# Designing a minibinder against a hemerythrin-like domain-containing protein

Our target is a hemerythrin-like domain-containing protein.

Target sequence: MDICELILSDHHEQRRMFAMLDDVAKDDTHALGALWKRLSTMLEVHAQGEEEIFYPELLKLGERLHDHAEIEETEDAIGDHNDIRDGILASQAAEVGSDAWWKGVNDAREANDEHMGEEEHEGLKEFREHVDLETRHRIGVAFAAYEAEHVDGVPIVDKDPEEYVKENS

Starting binder sequence: SRLRIVLLIDEFFALYQAQKAVHGYSEEALDLFEDLFDVYWDYDHGELDDEEAAELLEEIIEQIYELLNQ

The predicted pose of the binder on its target:
Amino acid sequence: MDICELILSDHHEQRRMFAMLDDVAKDDTHALGALWKRLSTMLEVHAQGEEEIFYPELLKLGERLHDHAEIEETEDAIGDHNDIRDGILASQAAEVGSDAWWKGVNDAREANDEHMGEEEHEGLKEFREHVDLETRHRIGVAFAAYEAEHVDGVPIVDKDPEEYVKENS
Amino acid sequence: SRLRIVLLIDEFFALYQAQKAVHGYSEEALDLFEDLFDVYWDYDHGELDDEEAAELLEEIIEQIYELLNQ
Repeated sequence: MDICELILSDHHEQRRMFAMLDDVAKDDTHALGALWKRLSTMLEVHAQGEEEIFYPELLKLGERLHDHAEIEETEDAIGDHNDIRDGILASQAAEVGSDAWWKGVNDAREANDEHMGEEEHEGLKEFREHVDLETRHRIGVAFAAYEAEHVDGVPIVDKDPEEYVKENS
Repeated sequence: SRLRIVLLIDEFFALYQAQKAVHGYSEEALDLFEDLFDVYWDYDHGELDDEEAAELLEEIIEQIYELLNQ
């Protein structure tokens, strides 16, 4: 079990589930609501799992390498996670399938797409390059356990990016 | 089209899961998974057109297929 593999696999599943939403008839609000509930729960748990398990380890790597890029990557990720949470909250305040609901869904999608791409292109590659497989396995087990423990969701709570880094440095 | 790109990503993922089921964890397979997302990033950000992205994804699919059949 490798934390980098688990995160990449989650990203693929999230892309699949957003494509499923786009394939639903616009007036099938029961299907839209059910699919979005599952997807938004996965987005929340994945983002919180990264904040609890992965990003603290990325910050430790940055300290070990004397590299400030990991601080910026972490602050950007927390900002993107907050934008995902904001989109989800906006959708929950709107009628499923309405224009306001779709705006919330699409705001979350756009923030998540940016987050996934930056993480895949930068942070995950750097982590695999500098962290051995035994360590990545231990972190992967912790991340998998976190997601399993929170299969029903987590509270939607924004975090200040700079305070997050300070608390986990 | 974007649909073509999405279908190629799904094809890769199915082969990746089959390779993992048959051979277990593989650093080489995970490298291909990362390469796949690099192509998608460049496509989504306008650095690659549909044909360029599809050609690169098809090459990555051939490589994961070879890992499955080794």

Every structure and outcome here comes from computation, and none from measurement.

## 1. Y25R + E27F + D38W

We begin with three binder residues. Tyr25, in a loop, hydrogen-bonds to the target's Asp2 and Arg136. On helix 2, Glu27 forms salt bridges with target Arg128 and Arg136, and Asp38 with target Lys125.

The mutant ranks lower than the parent sequence, our running best, and cannot be placed reliably on the target. Removing acids and adding an arginine probably suits this basic patch poorly.

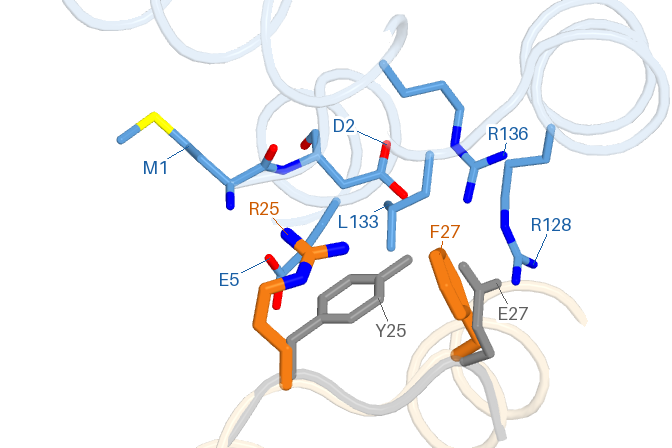
Y25R and E27F overlaid on the parent pose near target Asp2, Arg128 and Arg136, with old side chains gray, new ones orange and target residues blue. Dashes in these pictures mark polar contacts in a single prediction; the text counts only contacts that most of the models share.

## 2. Y16E + W41R

Tyr16, on binder helix 1, hydrogen-bonds to target Glu5, while Trp41, on helix 2, lies against target Gly117 and Glu118.

These edits are predicted to weaken binding. The new geometry is uncertain, but we may be paying for lost aromatic surface, or for putting an acid beside Glu5.

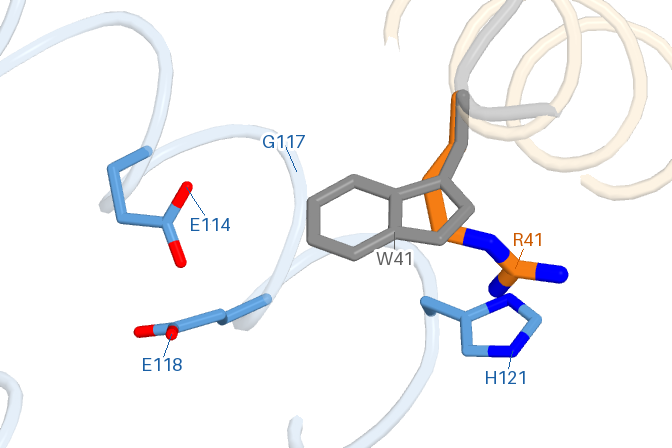
W41R overlaid on the parent pose, with target Gly117, Glu118 and His121.

## 3. K20M

Now take Lys20, on binder helix 1, which rests against target Glu5 and forms a salt bridge with it.

The mutant scores about level with the parent sequence, so we keep lysine. Methionine only grazes Glu5, and binder Glu34 loses its packing against target Lys125. Apparently the Lys20 salt bridge is dispensable.

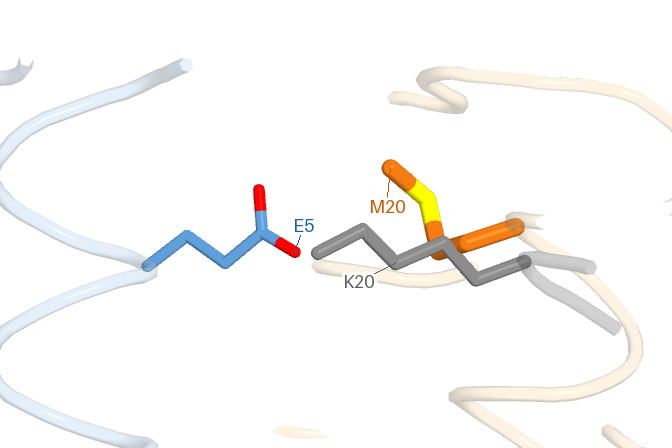
K20M beside target Glu5.

## 4. D10P + H45R

Asp10, within binder helix 1, hydrogen-bonds to target His12. His45, on helix 2, just brushes target Glu114.

This pair ranks far lower, with no dependable model of the complex. Proline is the natural suspect, since it lacks the amide hydrogen a helix needs, though we cannot separate it from the arginine.

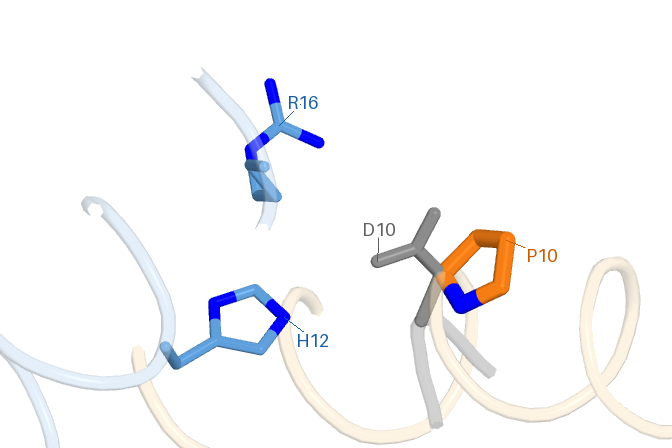
D10P overlaid on the parent pose, near target His12 and Arg16.

## 5. D31A + E34P + D38E

Consider the acidic stripe along binder helix 2. Asp31 and Glu34 pair with target Arg128, while Asp38 reaches target Lys125 and His121.

Predicted binding is greatly diminished, and the contacts are unresolved. Again we have proline inside a helix, where it could distort the binding face, and the Arg128 partners at both 31 and 34 are gone.

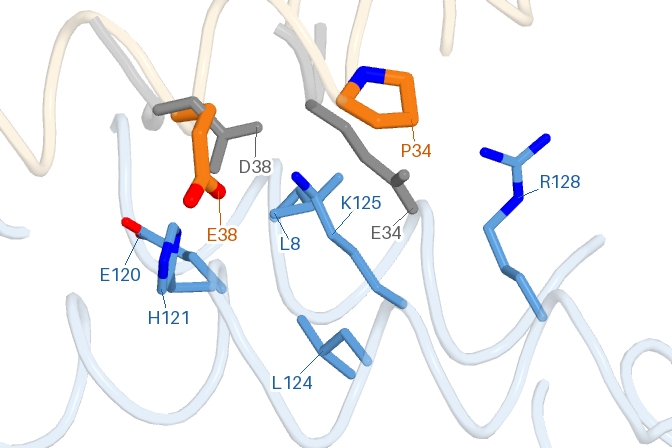
E34P and D38E overlaid on the parent pose, near target His121, Lys125 and Arg128.

## 6. E27W + D31Q

The binder's Glu27 and Asp31 share target Arg128 as a partner, and Glu27 also reaches Arg136.

The mutant scores below the parent sequence. Its placement is uncertain, but neither tryptophan nor glutamine can form a salt bridge, so lost charge pairing is a reasonable explanation.

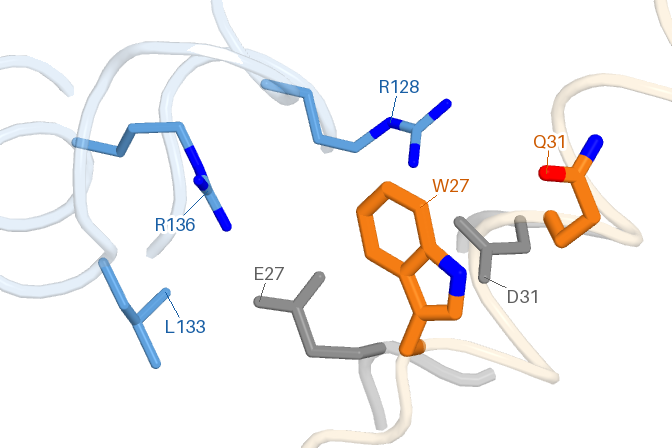
E27W and D31Q with target Arg128, Leu133 and Arg136.

## 7. L30S + D38N

Leu30, on binder helix 2, nestles against target Glu5 and Arg128. Farther along, Asp38 engages target His121 and Lys125.

Here binding is predicted to weaken, and no clear arrangement emerges. Serine may be too small and polar to cover the carbon stretches of those charged side chains, although asparagine also removes a charge.

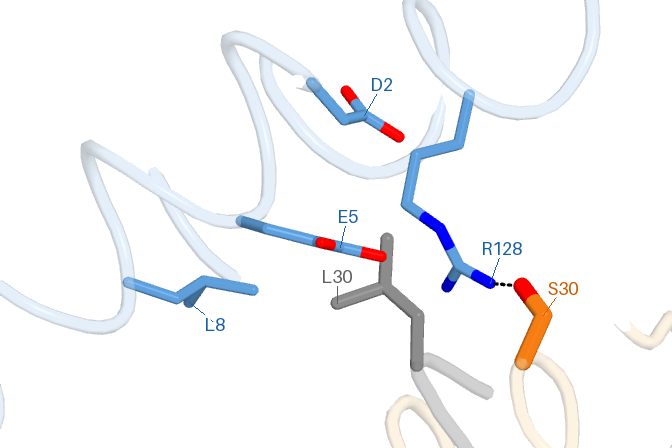
L30S among target Asp2, Glu5, Leu8 and Arg128.

## 8. Y25K + D38R

We return to binder Tyr25, which touches target Asp2, Leu133 and Arg136, and binder Asp38, the partner of target Lys125.

The result ranks lower, without a trustworthy pose. Both edits bring positive charge toward basic target residues, so repulsion is plausible.

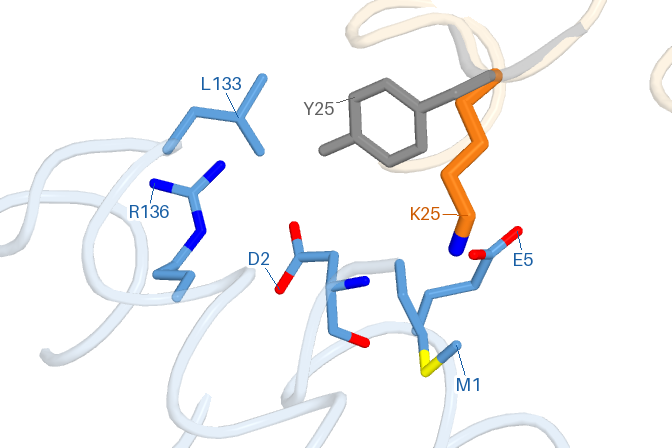
Y25K overlaid on the parent pose, near target Asp2, Leu133 and Arg136.

## 9. F33L + E34D + D38A

On binder helix 2, Phe33 contacts target Leu8 and Ser9, Glu34 lies along target Lys125 and Arg128, and Asp38 bonds to target His121 and Lys125.

Predicted binding hardly changes, and the parent sequence stays. Leu33 retains Leu8, Asp34 still pairs with Arg128, and Ala38 makes no lasting contact. Meanwhile, binder Ile9 meets target His12 and binder Asp10 pairs with target Arg16, perhaps offsetting the losses. So Asp38 does not look essential.

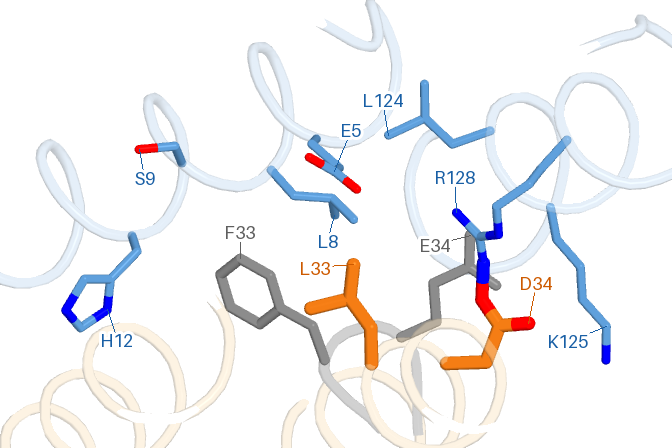
E34D and F33L with target Leu8, Ser9, Lys125 and Arg128.

## 10. F13I + F33H

Phe13, on binder helix 1, leans on target His12, and Phe33, on helix 2, covers target Leu8 and Ser9.

Together the edits are predicted to diminish binding, and we get no reliable contacts. Since leucine is tolerated at 33 in mutant 9, the trouble may be histidine's polarity or the missing ring at 13.

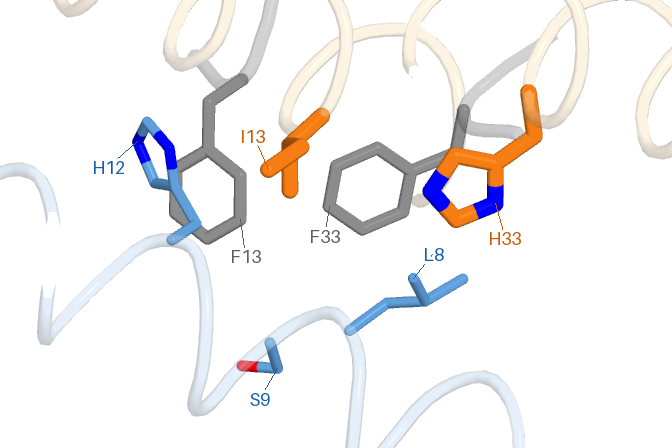
F33H and F13I beside target Leu8, Ser9 and His12.

## 11. Y25E

What about editing binder Tyr25 alone? It lies against target Asp2 and Leu133 and hydrogen-bonds to Asp2 and Arg136.

The ranking is essentially unchanged, and we retain tyrosine. Glu25 hydrogen-bonds to the backbone of target Met1, while binder Tyr16 loses its hydrogen bond to target Glu5. The ring seems replaceable, suggesting that mutants 1 and 8 suffer from positive charge here or from their other edits.

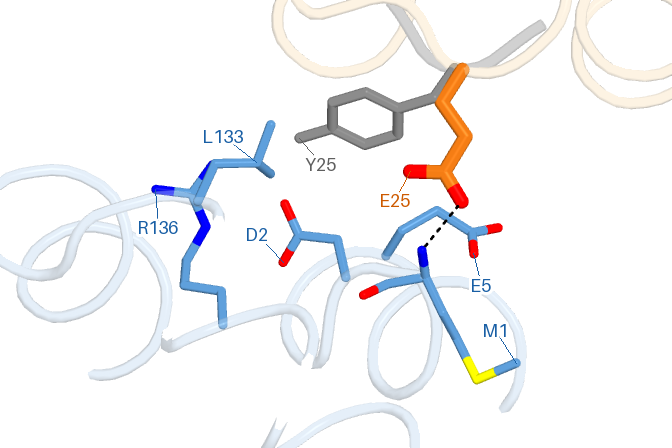
Y25E near target Met1, Asp2, Leu133 and Arg136.

## 12. F37A

Phe37, on binder helix 2, sits in the middle of the interface, touching target Leu8, His12, Arg15 and Glu120.

Alanine is predicted to boost binding, and this mutant becomes the parent sequence. Ala37 touches only Glu120, while binder His45 gains a hydrogen bond to target Glu114. Perhaps the ring crowds the site, and a methyl group lets the helix settle. Touching many neighbors need not mean fitting well.

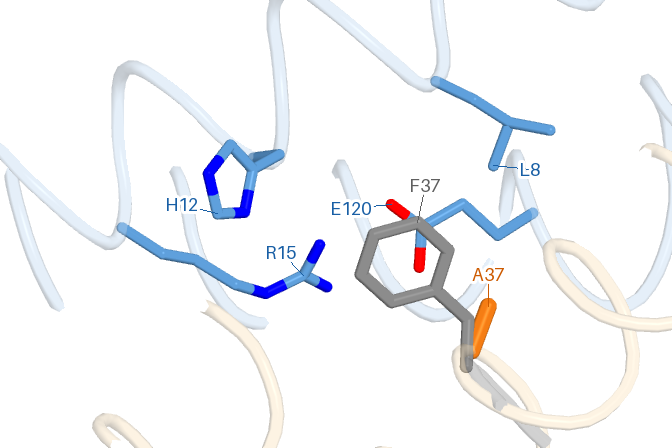
F37A with target Leu8, His12, Arg15 and Glu120.

## 13. E27F

With Ala37 in place, we edit binder Glu27, which still bridges target Arg128 and Arg136.

The mutant scores below its parent, and its position on the target is unclear. This time we can assign the loss to one edit, most likely because phenylalanine offers the arginines no negative charge.

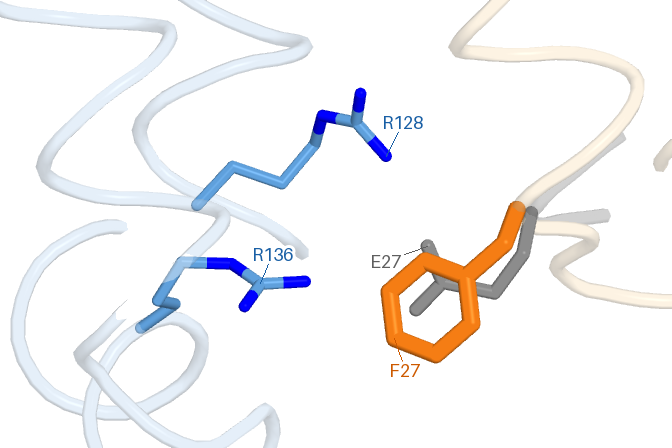
E27F beside target Arg128 and Arg136.

## 14. Y16F + E27F + Y40G

Binder Tyr16 hydrogen-bonds to target Glu5, Glu27 holds the same target arginines, and Tyr40, on helix 2, rests on target Arg15.

This combination ranks far lower, leaving no convincing pose. The drop exceeds that of E27F alone, so the tyrosine edits probably add harm. Phe16 lacks the bonding hydroxyl, while Gly40 removes packing and may loosen the helix.

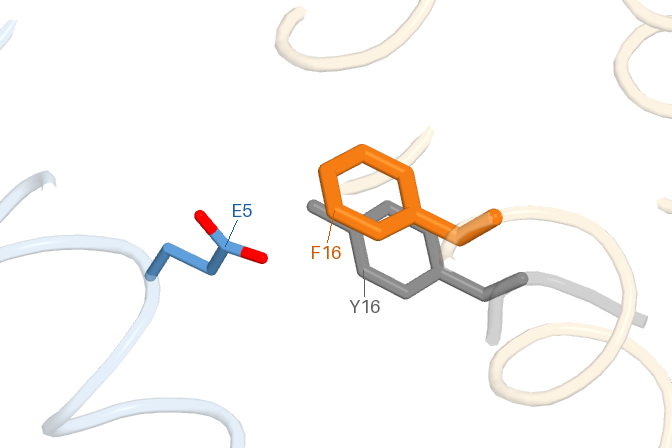
Y16F beside target Glu5.

## 15. E27Y + L30R + E34V

These binder residues surround target Arg128, with Glu27 and Glu34 supplying salt bridges and Leu30 supplying packing.

Binding is predicted to weaken sharply. We have no firm structure, but the likely costs are lost acids, a new arginine facing Arg128, and valine's modest taste for helices.

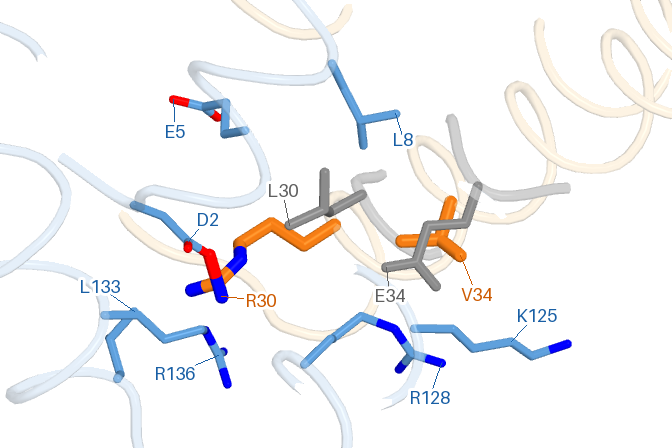
L30R and E34V among target Glu5, Leu8, Lys125 and Arg128.

## 16. E34F + Y65E

Binder Glu34 runs alongside target Lys125 and pairs with Arg128. Tyr65, on binder helix 3, has no persistent target contact.

The mutant ranks higher, and we carry both edits forward. Phe34 gives up the salt bridge but still touches Lys125 and Arg128, and now reaches target Cys4, Leu8 and Leu124. Binder Glu27 adds a backbone hydrogen bond with Arg128, and binder Trp41 meets target His121. The His45 bond to target Glu114 disappears, as does a close approach between binder Asp44 and the similarly charged target Asp113.

Filling a hydrophobic patch is the likeliest explanation, though Glu65, still off the interface, could contribute indirectly.

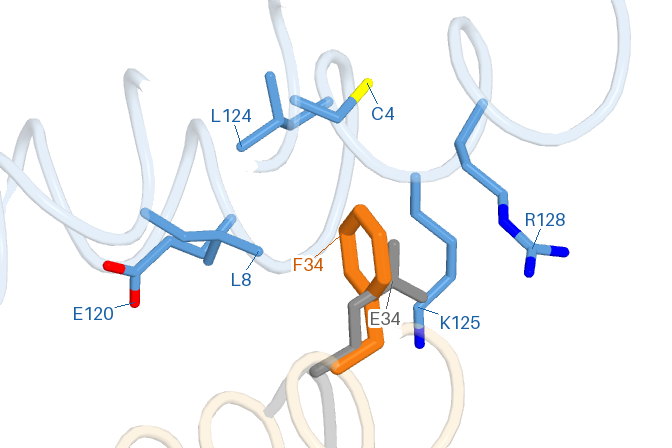
E34F with target Cys4, Leu8, Leu124, Lys125 and Arg128.

## 17. K20S + E27D + F34E

In the new parent sequence, Lys20 pairs with target Glu5, Glu27 with target Arg128 and Arg136, and Phe34 covers the patch around target Leu8.

These edits are predicted to diminish binding. Ser20 scarcely reaches Glu5, and the shorter Asp27 keeps Arg128 but misses Arg136. Glu34 regains its salt bridge while losing target Cys4, Leu8 and Leu124. That fits a preference for the ring at 34, without isolating it.

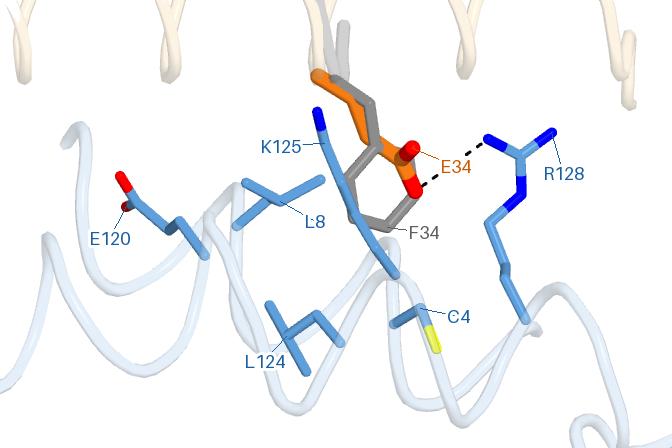
F34E near target Cys4, Leu8, Leu124 and Arg128.

## 18. I9A + F13Y + E58R

On binder helix 1, Ile9 skims target His12, and Phe13 lies against target Ser9 and His12. Glu58, on helix 3, makes no stable target contact.

The mutant scores far above the parent sequence and replaces it. Tyr13 keeps the packing and adds a hydrogen bond to Ser9, while Ala9 still skims His12 and Arg58 stays out of contact. Elsewhere, binder Arg2 pairs with target Asp113, despite nearing target Arg15, and binder Asp38 loses its hydrogen bond to target His121.

The new hydroxyl is an appealing explanation, but the three edits arrive together, so none can claim the gain.

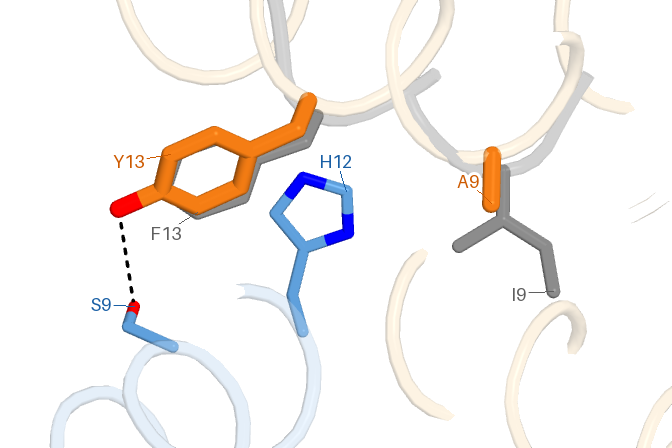
F13Y and I9A beside target Ser9 and His12.

## 19. K20N + L30H

Binder Lys20 forms its salt bridge with target Glu5, and binder Leu30 sits against both Glu5 and target Arg128.

This mutant ranks lower. Asn20 hydrogen-bonds to Glu5, and His30 keeps leucine's contacts while reaching target Cys4 and hydrogen-bonding to Arg128. However, binder Tyr25 loses its packing against target Asp2, and binder Glu27 its salt bridge to target Arg136. The new bonds may not repay that disturbance.

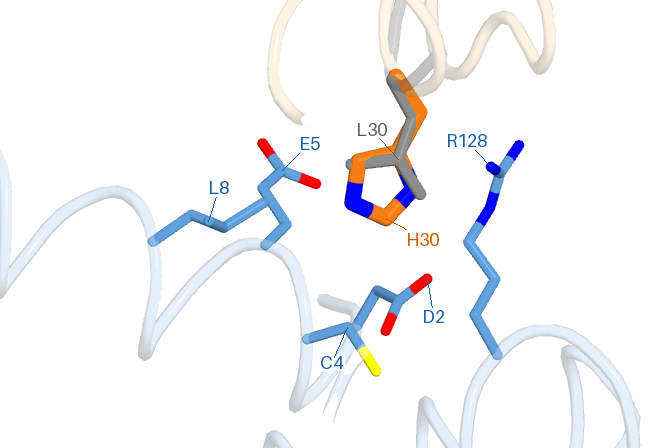
L30H with target Asp2, Cys4, Glu5 and Arg128.

## What this target wants from a binder

The best design overall is mutant 18, which ranks far higher than the start and has a confidently predicted interface. It carries I9A + F13Y + E34F + F37A + E58R + Y65E.

Final binder sequence: SRLRIVLLADEFYALYQAQKAVHGYSEEALDLFFDLADVYWDYDHGELDDEEAAELLREIIEQIEELLNQ

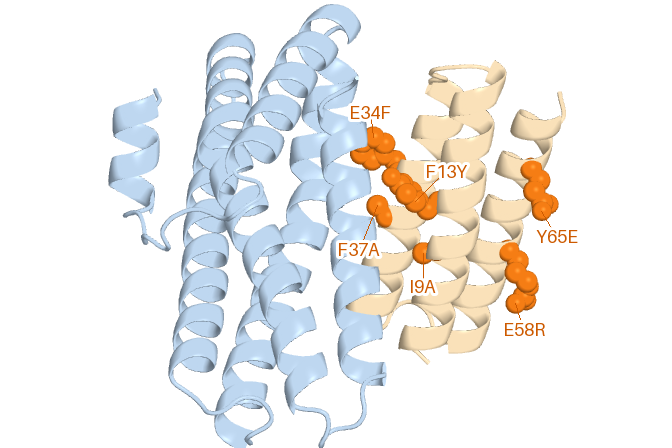
The final complex, with the target pale blue, the binder pale orange and side chains that differ from the start as orange spheres.

The predictions favor an interface carried by binder helices 1 and 2. The clearest lessons come from single edits: keep glutamate at 27, facing target Arg128 and Arg136, and use a small residue such as alanine at 37.

Combined edits point to phenylalanine at 34 for the target's Cys4, Leu8 and Leu124, and tyrosine at 13 for its Ser9 and His12. More tentatively, they support hydrophobic side chains at binder positions 30 and 33 and aromatic ones at 16, 40 and 41. Positions 20, 25 and 38 tolerate some change.

What the predictions appear to disfavor is proline or glycine within the binding helices, a bulky ring at 37, polar replacements at 30 and 33, and positive charge facing the target's Lys125, Arg128 and Arg136.